Designing a minibinder for a Collinsella transcriptional regulator

A tryptophan, the only one in the target sequence, offers its broad aromatic ring from a helix at the site studied here. The target is a transcriptional regulator from Collinsella, possibly a single domain of it, and the binder is a helical miniprotein of 76 residues. All structures and outcomes here come from computation, not measurement.

Target sequence: MAFTETLKAVMDAKNLRSVDITSDEITAPYLSRLLKGKVKEPTWQKALVIINSLDMTVDEFCDLEAKLNAKHDSTTQDKEE

Starting binder: SEEEEEREVRRLRREVRRLARRLERKFRREGAPPQYLAMVNYHKERGLRNAKTAKDLRDLIRDAREFEREQERAMQ

The predicted pose of the binder on its target:
């Protein structure tokens, strides 16, 4: 699963909205494009800033992504976009 | 060509692994906050798993180098 899918899962679980994540470094237009899947990958720095705005450690975010990826891997016939 | 692309991808995957080990050693030596090491591991694993083209891997390497510069600024 992409960074975006994990981000959406956290936002949903914590009832966070885009306004809760935007900042000087993560602009509303950028976040909108990311959530729509129009940004392939955030840069490492942008990813760090986003994860921090979720009140998560990087390890917590990585663990969640790994859990979501494990589900995807068990059905691995799918192509990612 | 497709064969050239495949060779370049293999070369760049080795470069990504080498760069990640170098960054890990550097961040440990310099006492960087733990999240920097976690980001290196996260992006190496994810980047190598998801990259399909040489361009993807070049972008990954560029992002890693930029992250290193950001860490250096933060440690000043």
């Amino acid at each position: 699963m992409a960074f975006t899918e994990t981000l959406k899962a956290v936002m949903d679980a914590k009832n966070l909205r885009s306004v809760d994540i935007t900042s000087d470094e993560i602009t509303a237009p950028y976040l909108s494009r990311l959530l729509k899947g129009k940004v392939k990958e955030p840069t490492w720095q942008k990813a760090l800033v986003i994860i921090n705005s979720l009140d998560m450690t990087v390890d917590e975010f990585c663990d969640l992504e790994a859990k979501l990826n494990a589900k995807h891997d068990s059905t691995t016939q799918d192509k990612e976009e | 060509s497709e064969e050239e692309e495949e060779r370049e991808v293999r070369r760049l995957r080795r470069e990504v692994r080498r760069l990640a080990r170098r960054l890990e050693r550097k961040f440990r030596r310099e006492g960087a906050p733990p999240q920097y090491l976690a980001m290196v591991n996260y992006h190496k694993e994810r980047g190598l798993r998801n990259a399909k083209t040489a361009k993807d891997l070049r972008d990954l390497i560029r992002d890693a180098r930029e992250f290193e510069r950001e860490q250096e600024r933060a440690m000043q």

Every mutation is in the binder. Each candidate is built from the incumbent, the best design so far, and compared with it. The first incumbent is the starting binder, which the modelling cannot place reliably on the target.

1. What does Met39Leu do in the binder's second helix? Prediction: the candidate ranks level with the incumbent and is set aside. Leucine keeps the position hydrophobic while replacing a flexible chain with a branched one. Neither design docks convincingly, so there are no contacts to compare.

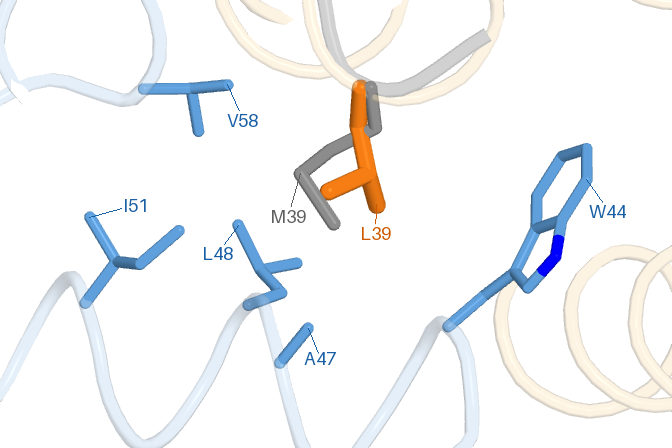
Met39Leu beside target Trp44, Ala47, Leu48, Ile51 and Val58, with the old side chain gray, the new one orange and target residues blue. Only one of the repeated predictions is pictured each time, with dashes for its possible hydrogen bonds; only those that persist from model to model count as bonds in the text.

2. How does Asp56Glu fare in the third helix? Prediction: binding is essentially unchanged, and the incumbent stays. Glutamate carries the same negative charge on a longer side chain. It only grazes target Lys40, apparently too little to matter.

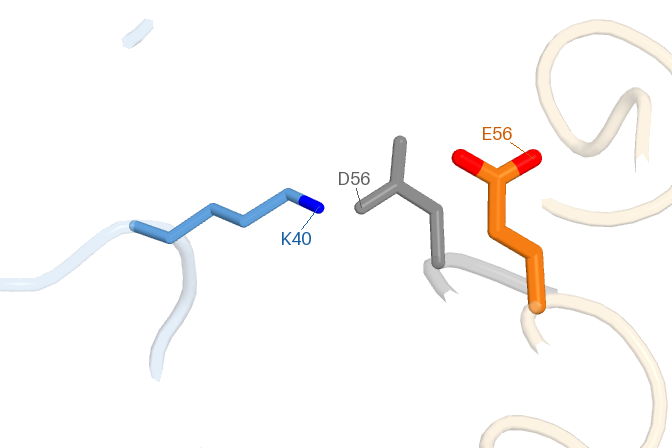
Asp56Glu with target Lys40.

3. What follows from Asp63Asn, also in the third helix? Prediction: neither gain nor loss, so the mutation is not kept. Asparagine removes the charge while preserving the size. It rests against the target's tryptophan, Trp44, but that contact brings no evident advantage.

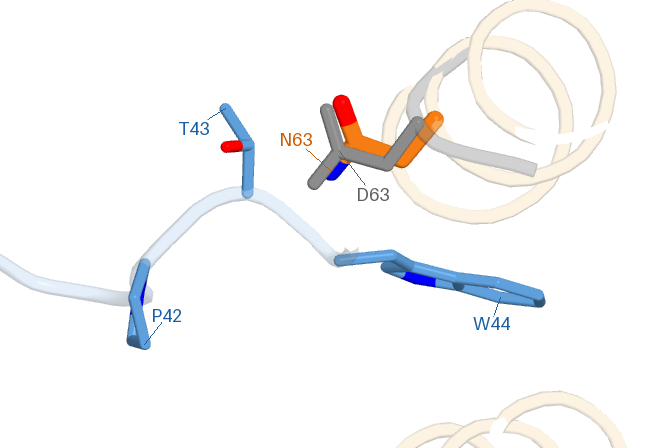
Asp63Asn with target Pro42, Thr43 and Trp44.

4. What is the effect of Phe67Ile, a turn further along? Prediction: the candidate scores below the incumbent and is dropped. A flat aromatic ring gives way to a smaller, branched side chain. The ring may offer useful packing surface, although neither design has a dependable placement to show it.

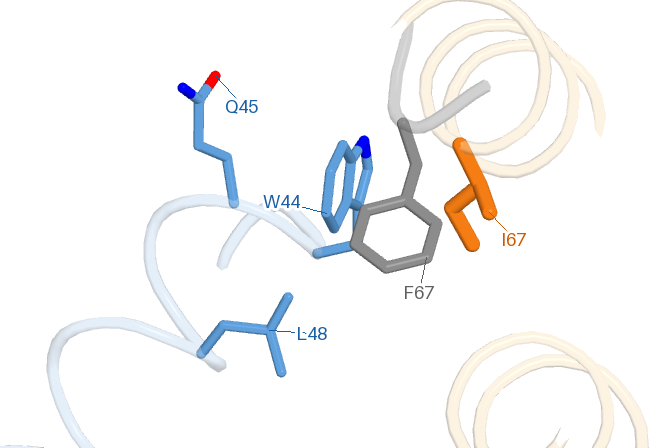
Phe67Ile with target Trp44, Gln45 and Leu48.

5. How does Arg46Tyr in the second helix compare? Prediction: it ranks about the same, leaving the incumbent in place. Exchanging a long, positive side chain for an aromatic one is a substantial chemical change, yet the binder still finds no definite position on the target.

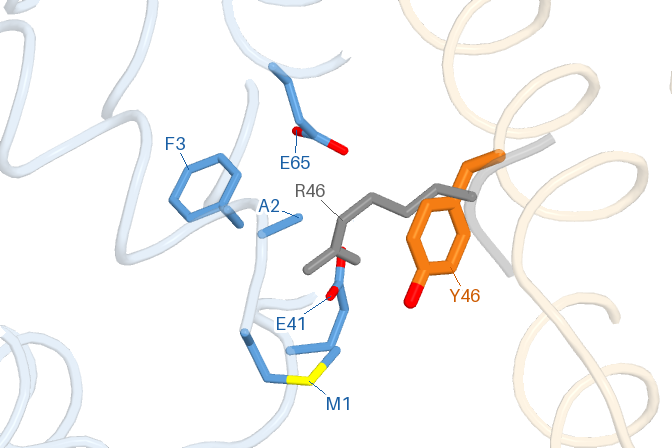
Arg46Tyr with target Met1, Ala2, Phe3, Glu41 and Glu65.

6. What happens with Tyr42Met/Arg46Lys/Asp56Thr? Prediction: no appreciable change, and none of these is carried forward. The second helix loses a ring at 42 and keeps a positive charge at 46, while the third loses a negative charge. With the docking still uncertain, the tie says little about any one position.

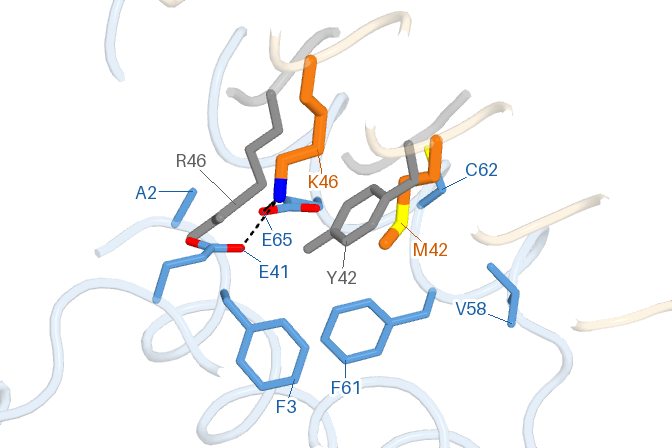
Tyr42Met and Arg46Lys with target Phe3, Glu41, Phe61, Cys62 and Glu65.

7. What does Ala64Asn do in the third helix? Prediction: it ranks worse and is discarded. Asparagine is larger and more polar than alanine, and less inclined to form a helix. Any of these could contribute, but no reliable contacts are available to decide.

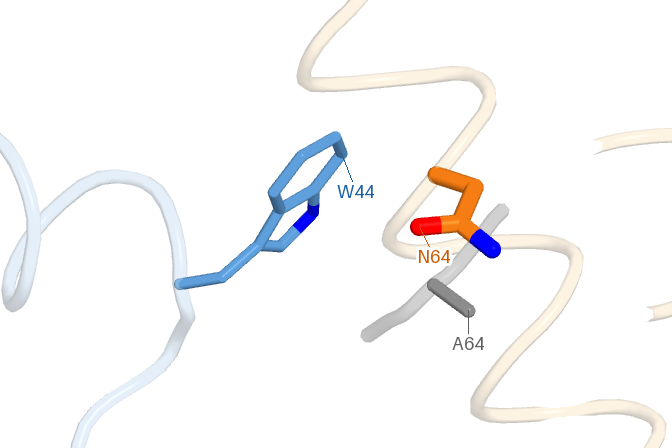
Ala64Asn with target Trp44.

8. How does His43Met/Arg46Ala/Lys52Val fare? Prediction: a loss, so the incumbent remains. Polar or charged residues become nonpolar at 43 and 46 in the second helix and at 52 in a loop. The candidate has no settled placement, and the loss cannot be assigned to one mutation.

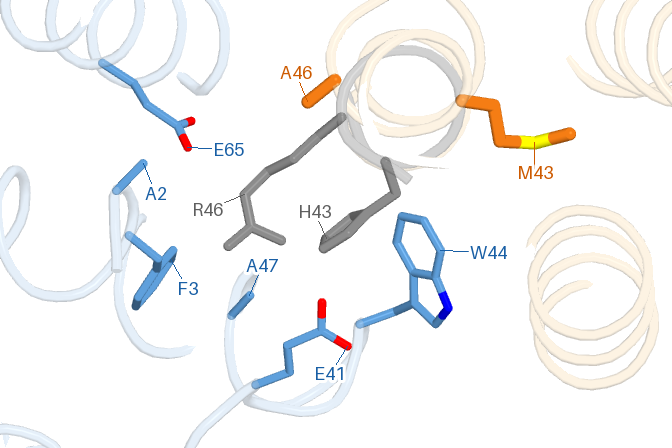
His43Met and Arg46Ala with target Phe3, Glu41, Trp44, Ala47 and Glu65.

9. What follows from Gln35Asp, early in the second helix? Prediction: the candidate scores above the incumbent and replaces it. The binder now takes a defined position, with Asp35 lying against target Leu48 and Val58 and hydrogen bonding to the Val58 backbone. A short carboxylate is well suited to accepting a bond from a backbone amide, which may help fix the placement.

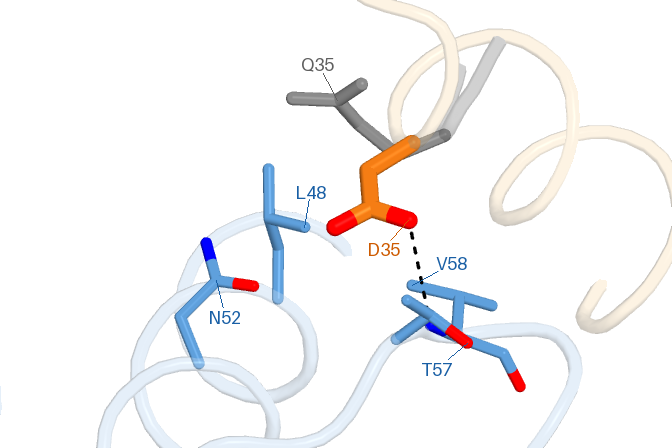
Gln35Asp with target Leu48, Asn52, Thr57 and Val58.

10. What is the effect of Tyr42Ser/Asp63Glu/Phe67Trp? Prediction: a large loss, and the incumbent is retained. In the incumbent, Tyr42 lies against target Phe3, Phe61, Cys62 and Glu65, hydrogen bonding to the last. Binder Asp63 meets target Thr43 and Trp44, and Phe67 covers target Trp44, Gln45 and Leu48. The candidate no longer docks reliably. Serine may leave a gap and the larger residues may crowd the surface, but these effects cannot be separated.

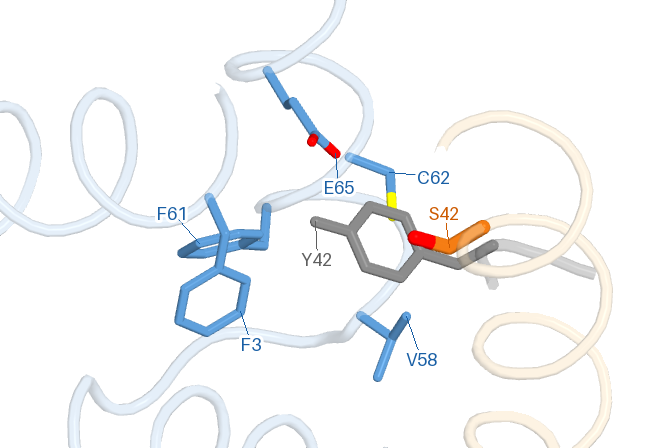
Tyr42Ser with target Phe3, Val58, Phe61, Cys62 and Glu65.

11. How does Glu70Asn compare, late in the third helix? Prediction: it ties with the incumbent and is not adopted. Both glutamate and the shorter, neutral asparagine lean on target Gln45, suggesting that this contact does not need a negative charge.

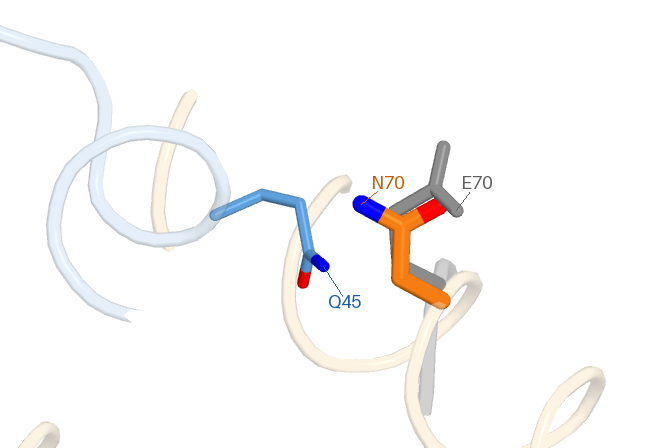
Glu70Asn with target Gln45.

12. What happens with Phe67Val? Prediction: the candidate scores far below the incumbent and is rejected. The phenylalanine ring spans target Trp44, Gln45 and Leu48, whereas with valine the binder loses its defined placement. Taken with the isoleucine result, this suggests that a smaller, branched hydrophobic residue cannot cover the same surface.

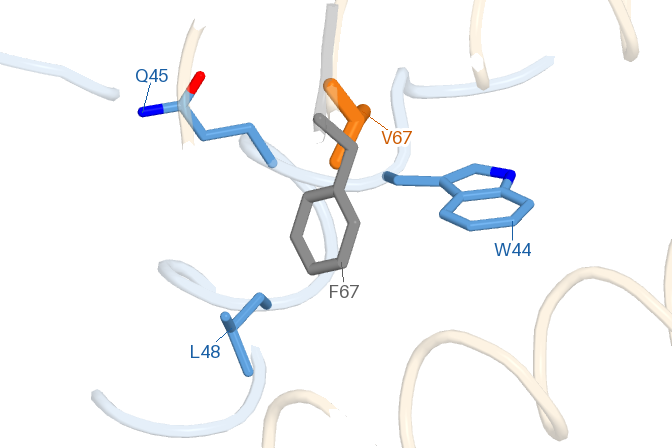
Phe67Val with target Trp44, Gln45 and Leu48.

13. What does Tyr36Phe/Met39Tyr/Ala64Met do? Prediction: it ranks much worse, and the incumbent holds. Before the change, binder Tyr36 touches target Leu48, Met39 nestles among target Ala47, Leu48 and Val58, and Ala64 faces target Trp44. Afterwards no dependable arrangement emerges. Extra bulk at 39 or 64 could obstruct close packing, though the missing hydroxyl at 36 cannot be ruled out.

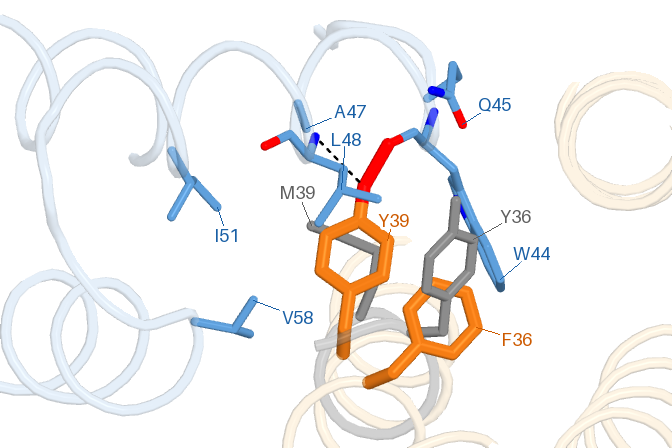
Tyr36Phe and Met39Tyr with target Trp44, Ala47, Leu48, Ile51 and Val58.

14. How does Asp63Lys/Ala64Asn/Glu70Arg fare in the third helix? Prediction: these mutations are expected to weaken binding greatly and are left behind. The original residues sit against target Thr43, Trp44 and Gln45, and the candidate's placement becomes uncertain. Ala64Asn ranks worse on its own in the starting binder, so it is a suspect, but the charge reversals may also contribute.

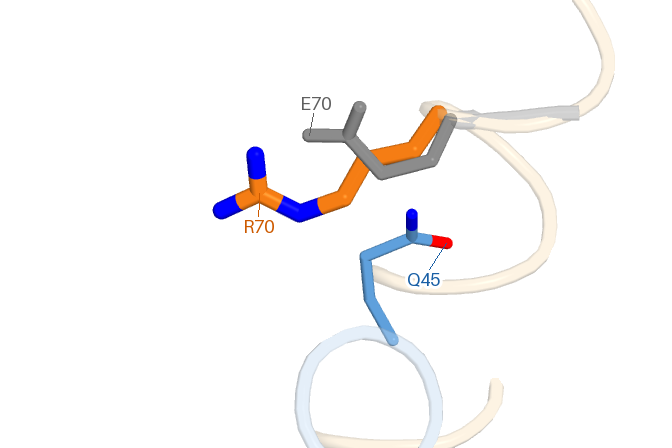
Glu70Arg with target Gln45, the variant laid onto the earlier design's pose.

15. What follows from Met39Leu/His43Gly/Leu60Val? Prediction: a large gain, making this candidate the incumbent, with Asp35 retained. Leu39 keeps methionine's contacts with target Leu48 and Val58 and reaches Trp44 in place of Ala47. Binder His43 and Leu60 both press on Trp44, while the smaller Gly43 and Val60 only brush it. Binder Arg46 trades its salt bridge with target Glu65 for contact with Glu41 and a hydrogen bond to the Pro42 backbone. Binder Asp63 gains a bond to the target's Trp44 backbone, and Asp35 leaves target Leu48. Smaller neighbours may let the tryptophan settle better between the helices. No single mutation earns the credit, and Met39Leu alone is neutral in the starting binder.

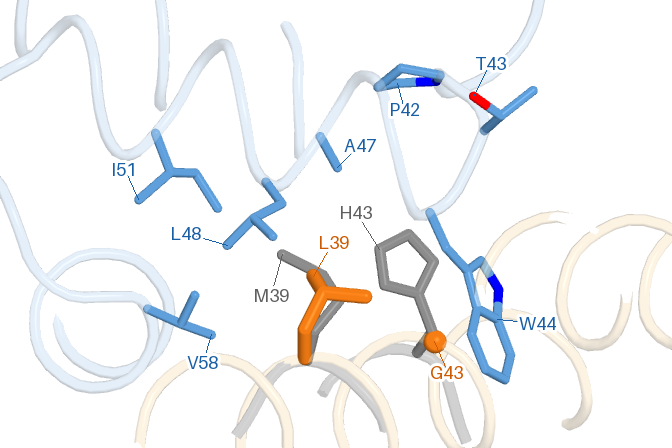
Met39Leu and His43Gly with target Pro42, Thr43, Trp44, Leu48 and Val58.

16. What is the effect of Tyr42Arg/Asp63His/Ala64Leu? Prediction: the candidate ranks far worse and is not kept. Arg42 forms salt bridges with the target's Asp59 and Asp63, but gives up tyrosine's contact with target Phe3 and its hydrogen bond to Glu65. Binder His63 and Leu64 still touch target Trp44, though the backbone bond from 63 disappears and binder Val40 loses contact with the tryptophan. Binder Arg46 swings from target Glu41 and Pro42 back to Glu65, and Asp35 returns to target Leu48. The new charge pairs apparently cannot offset the disturbed fit, whichever mutation causes it.

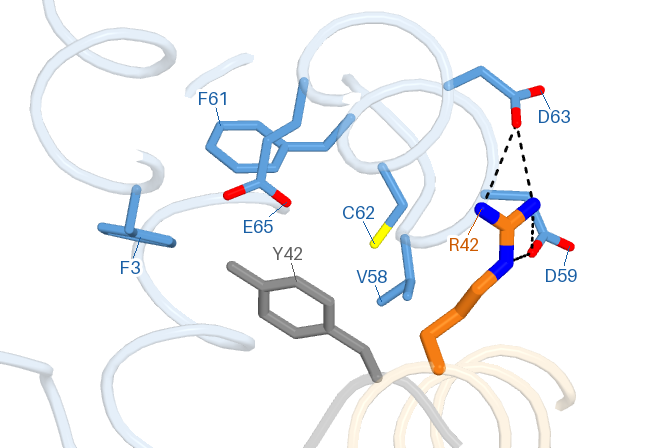
Tyr42Arg with target Phe3, Asp59, Cys62, Asp63 and Glu65.

17. How does Leu37Ile compare in the second helix? Prediction: it scores level with the incumbent, which stays. Neither side chain makes lasting contact with the target, so a swap between similar hydrophobic residues probably leaves the interface undisturbed.

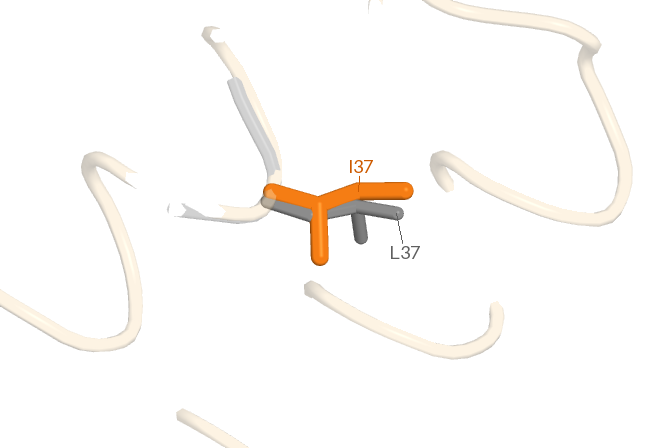
Leu37Ile, with no target residue close enough to be drawn.

18. What happens with Asp35Gln, which restores the starting residue? Prediction: little difference, and Asp35 is retained. Both residues touch target Thr57 and hydrogen bond to the Val58 backbone. Glutamine packs less on Val58 but adds a bond to target Asn52, while binder Gln71 loses its bond to target Gln45. Aspartate's earlier advantage therefore seems to depend on context: with the surrounding interface changed, either residue serves.

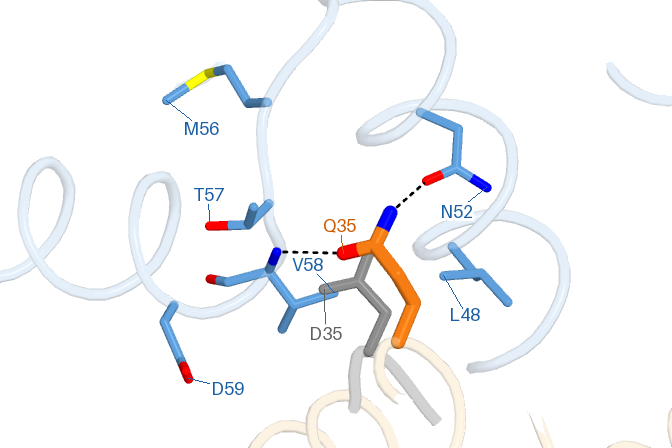
Asp35Gln with target Leu48, Asn52, Thr57 and Val58.

19. What does Gln71Tyr do, late in the third helix? Prediction: it ranks better and becomes the incumbent. Glutamine's hydrogen bond to target Gln45 is lost, and tyrosine makes no persistent target contact. Binder Asp35 regains target Leu48, while binder Asp63 loses its bond to the target's Trp44 backbone. These contacts do not explain the gain.

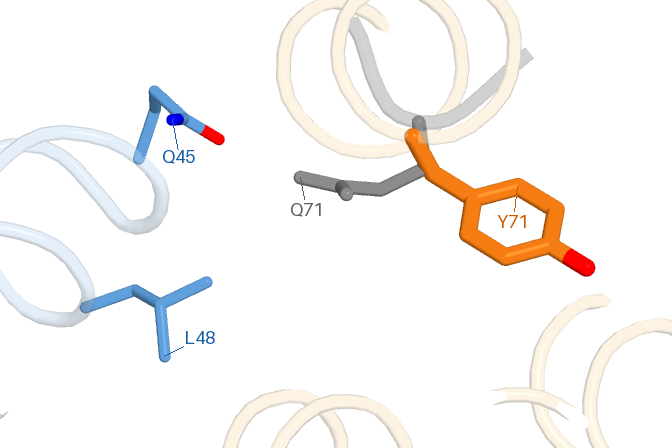
Gln71Tyr with target Gln45 and Leu48.

The best design overall carries Gln35Asp/Met39Leu/His43Gly/Leu60Val/Gln71Tyr. It ranks far better than the starting binder, and its interface is predicted with confidence.

Final binder: SEEEEEREVRRLRREVRRLARRLERKFRREGAPPDYLALVNYGKERGLRNAKTAKDLRDVIRDAREFEREYERAMQ

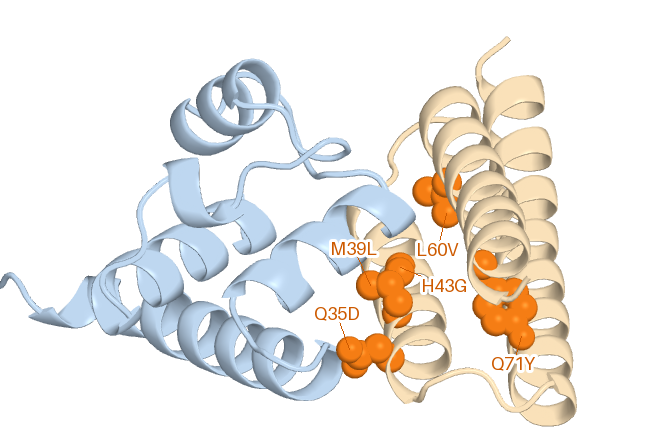
The final complex, with the target pale blue, the binder pale orange and side chains that differ from the start as orange spheres.

What does this target want from a binder? The predictions favor a close, largely hydrophobic fit around target Trp44, supplied by binder Leu39, Val40, Val60, Asp63, Ala64 and Phe67. Phenylalanine at 67 has the clearest individual support. Leucine at 39 with small residues at 43 and 60 is favored as a set. Binder Tyr36 and Ala38 extend the packing to target Leu48 and Val58, respectively.

Around this core, the predictions favor a side chain at 35 that can hydrogen bond to the target's Val58 backbone, either aspartate or, in the improved interface, glutamine. Tyrosine at 42 combines packing on target Phe3 and Cys62 with a bond to Glu65, though it is never changed alone. In the final model, binder Arg46 and Arg49 form salt bridges with target Glu41 and Glu65, respectively, and binder Asn50 hydrogen bonds to Glu41. Tyrosine is favored at 71 for unclear reasons. Binder Glu70 sits near the like-charged target Glu25, although asparagine at 70 brings no predicted gain in an earlier design.

The predictions argue against isoleucine or valine at 67 and against asparagine at 64. More tentatively, because the evidence comes from combined mutations, they disfavor bulky residues at 64, tyrosine at 39, and replacing Tyr42 or Asp63 once the binder has a defined placement.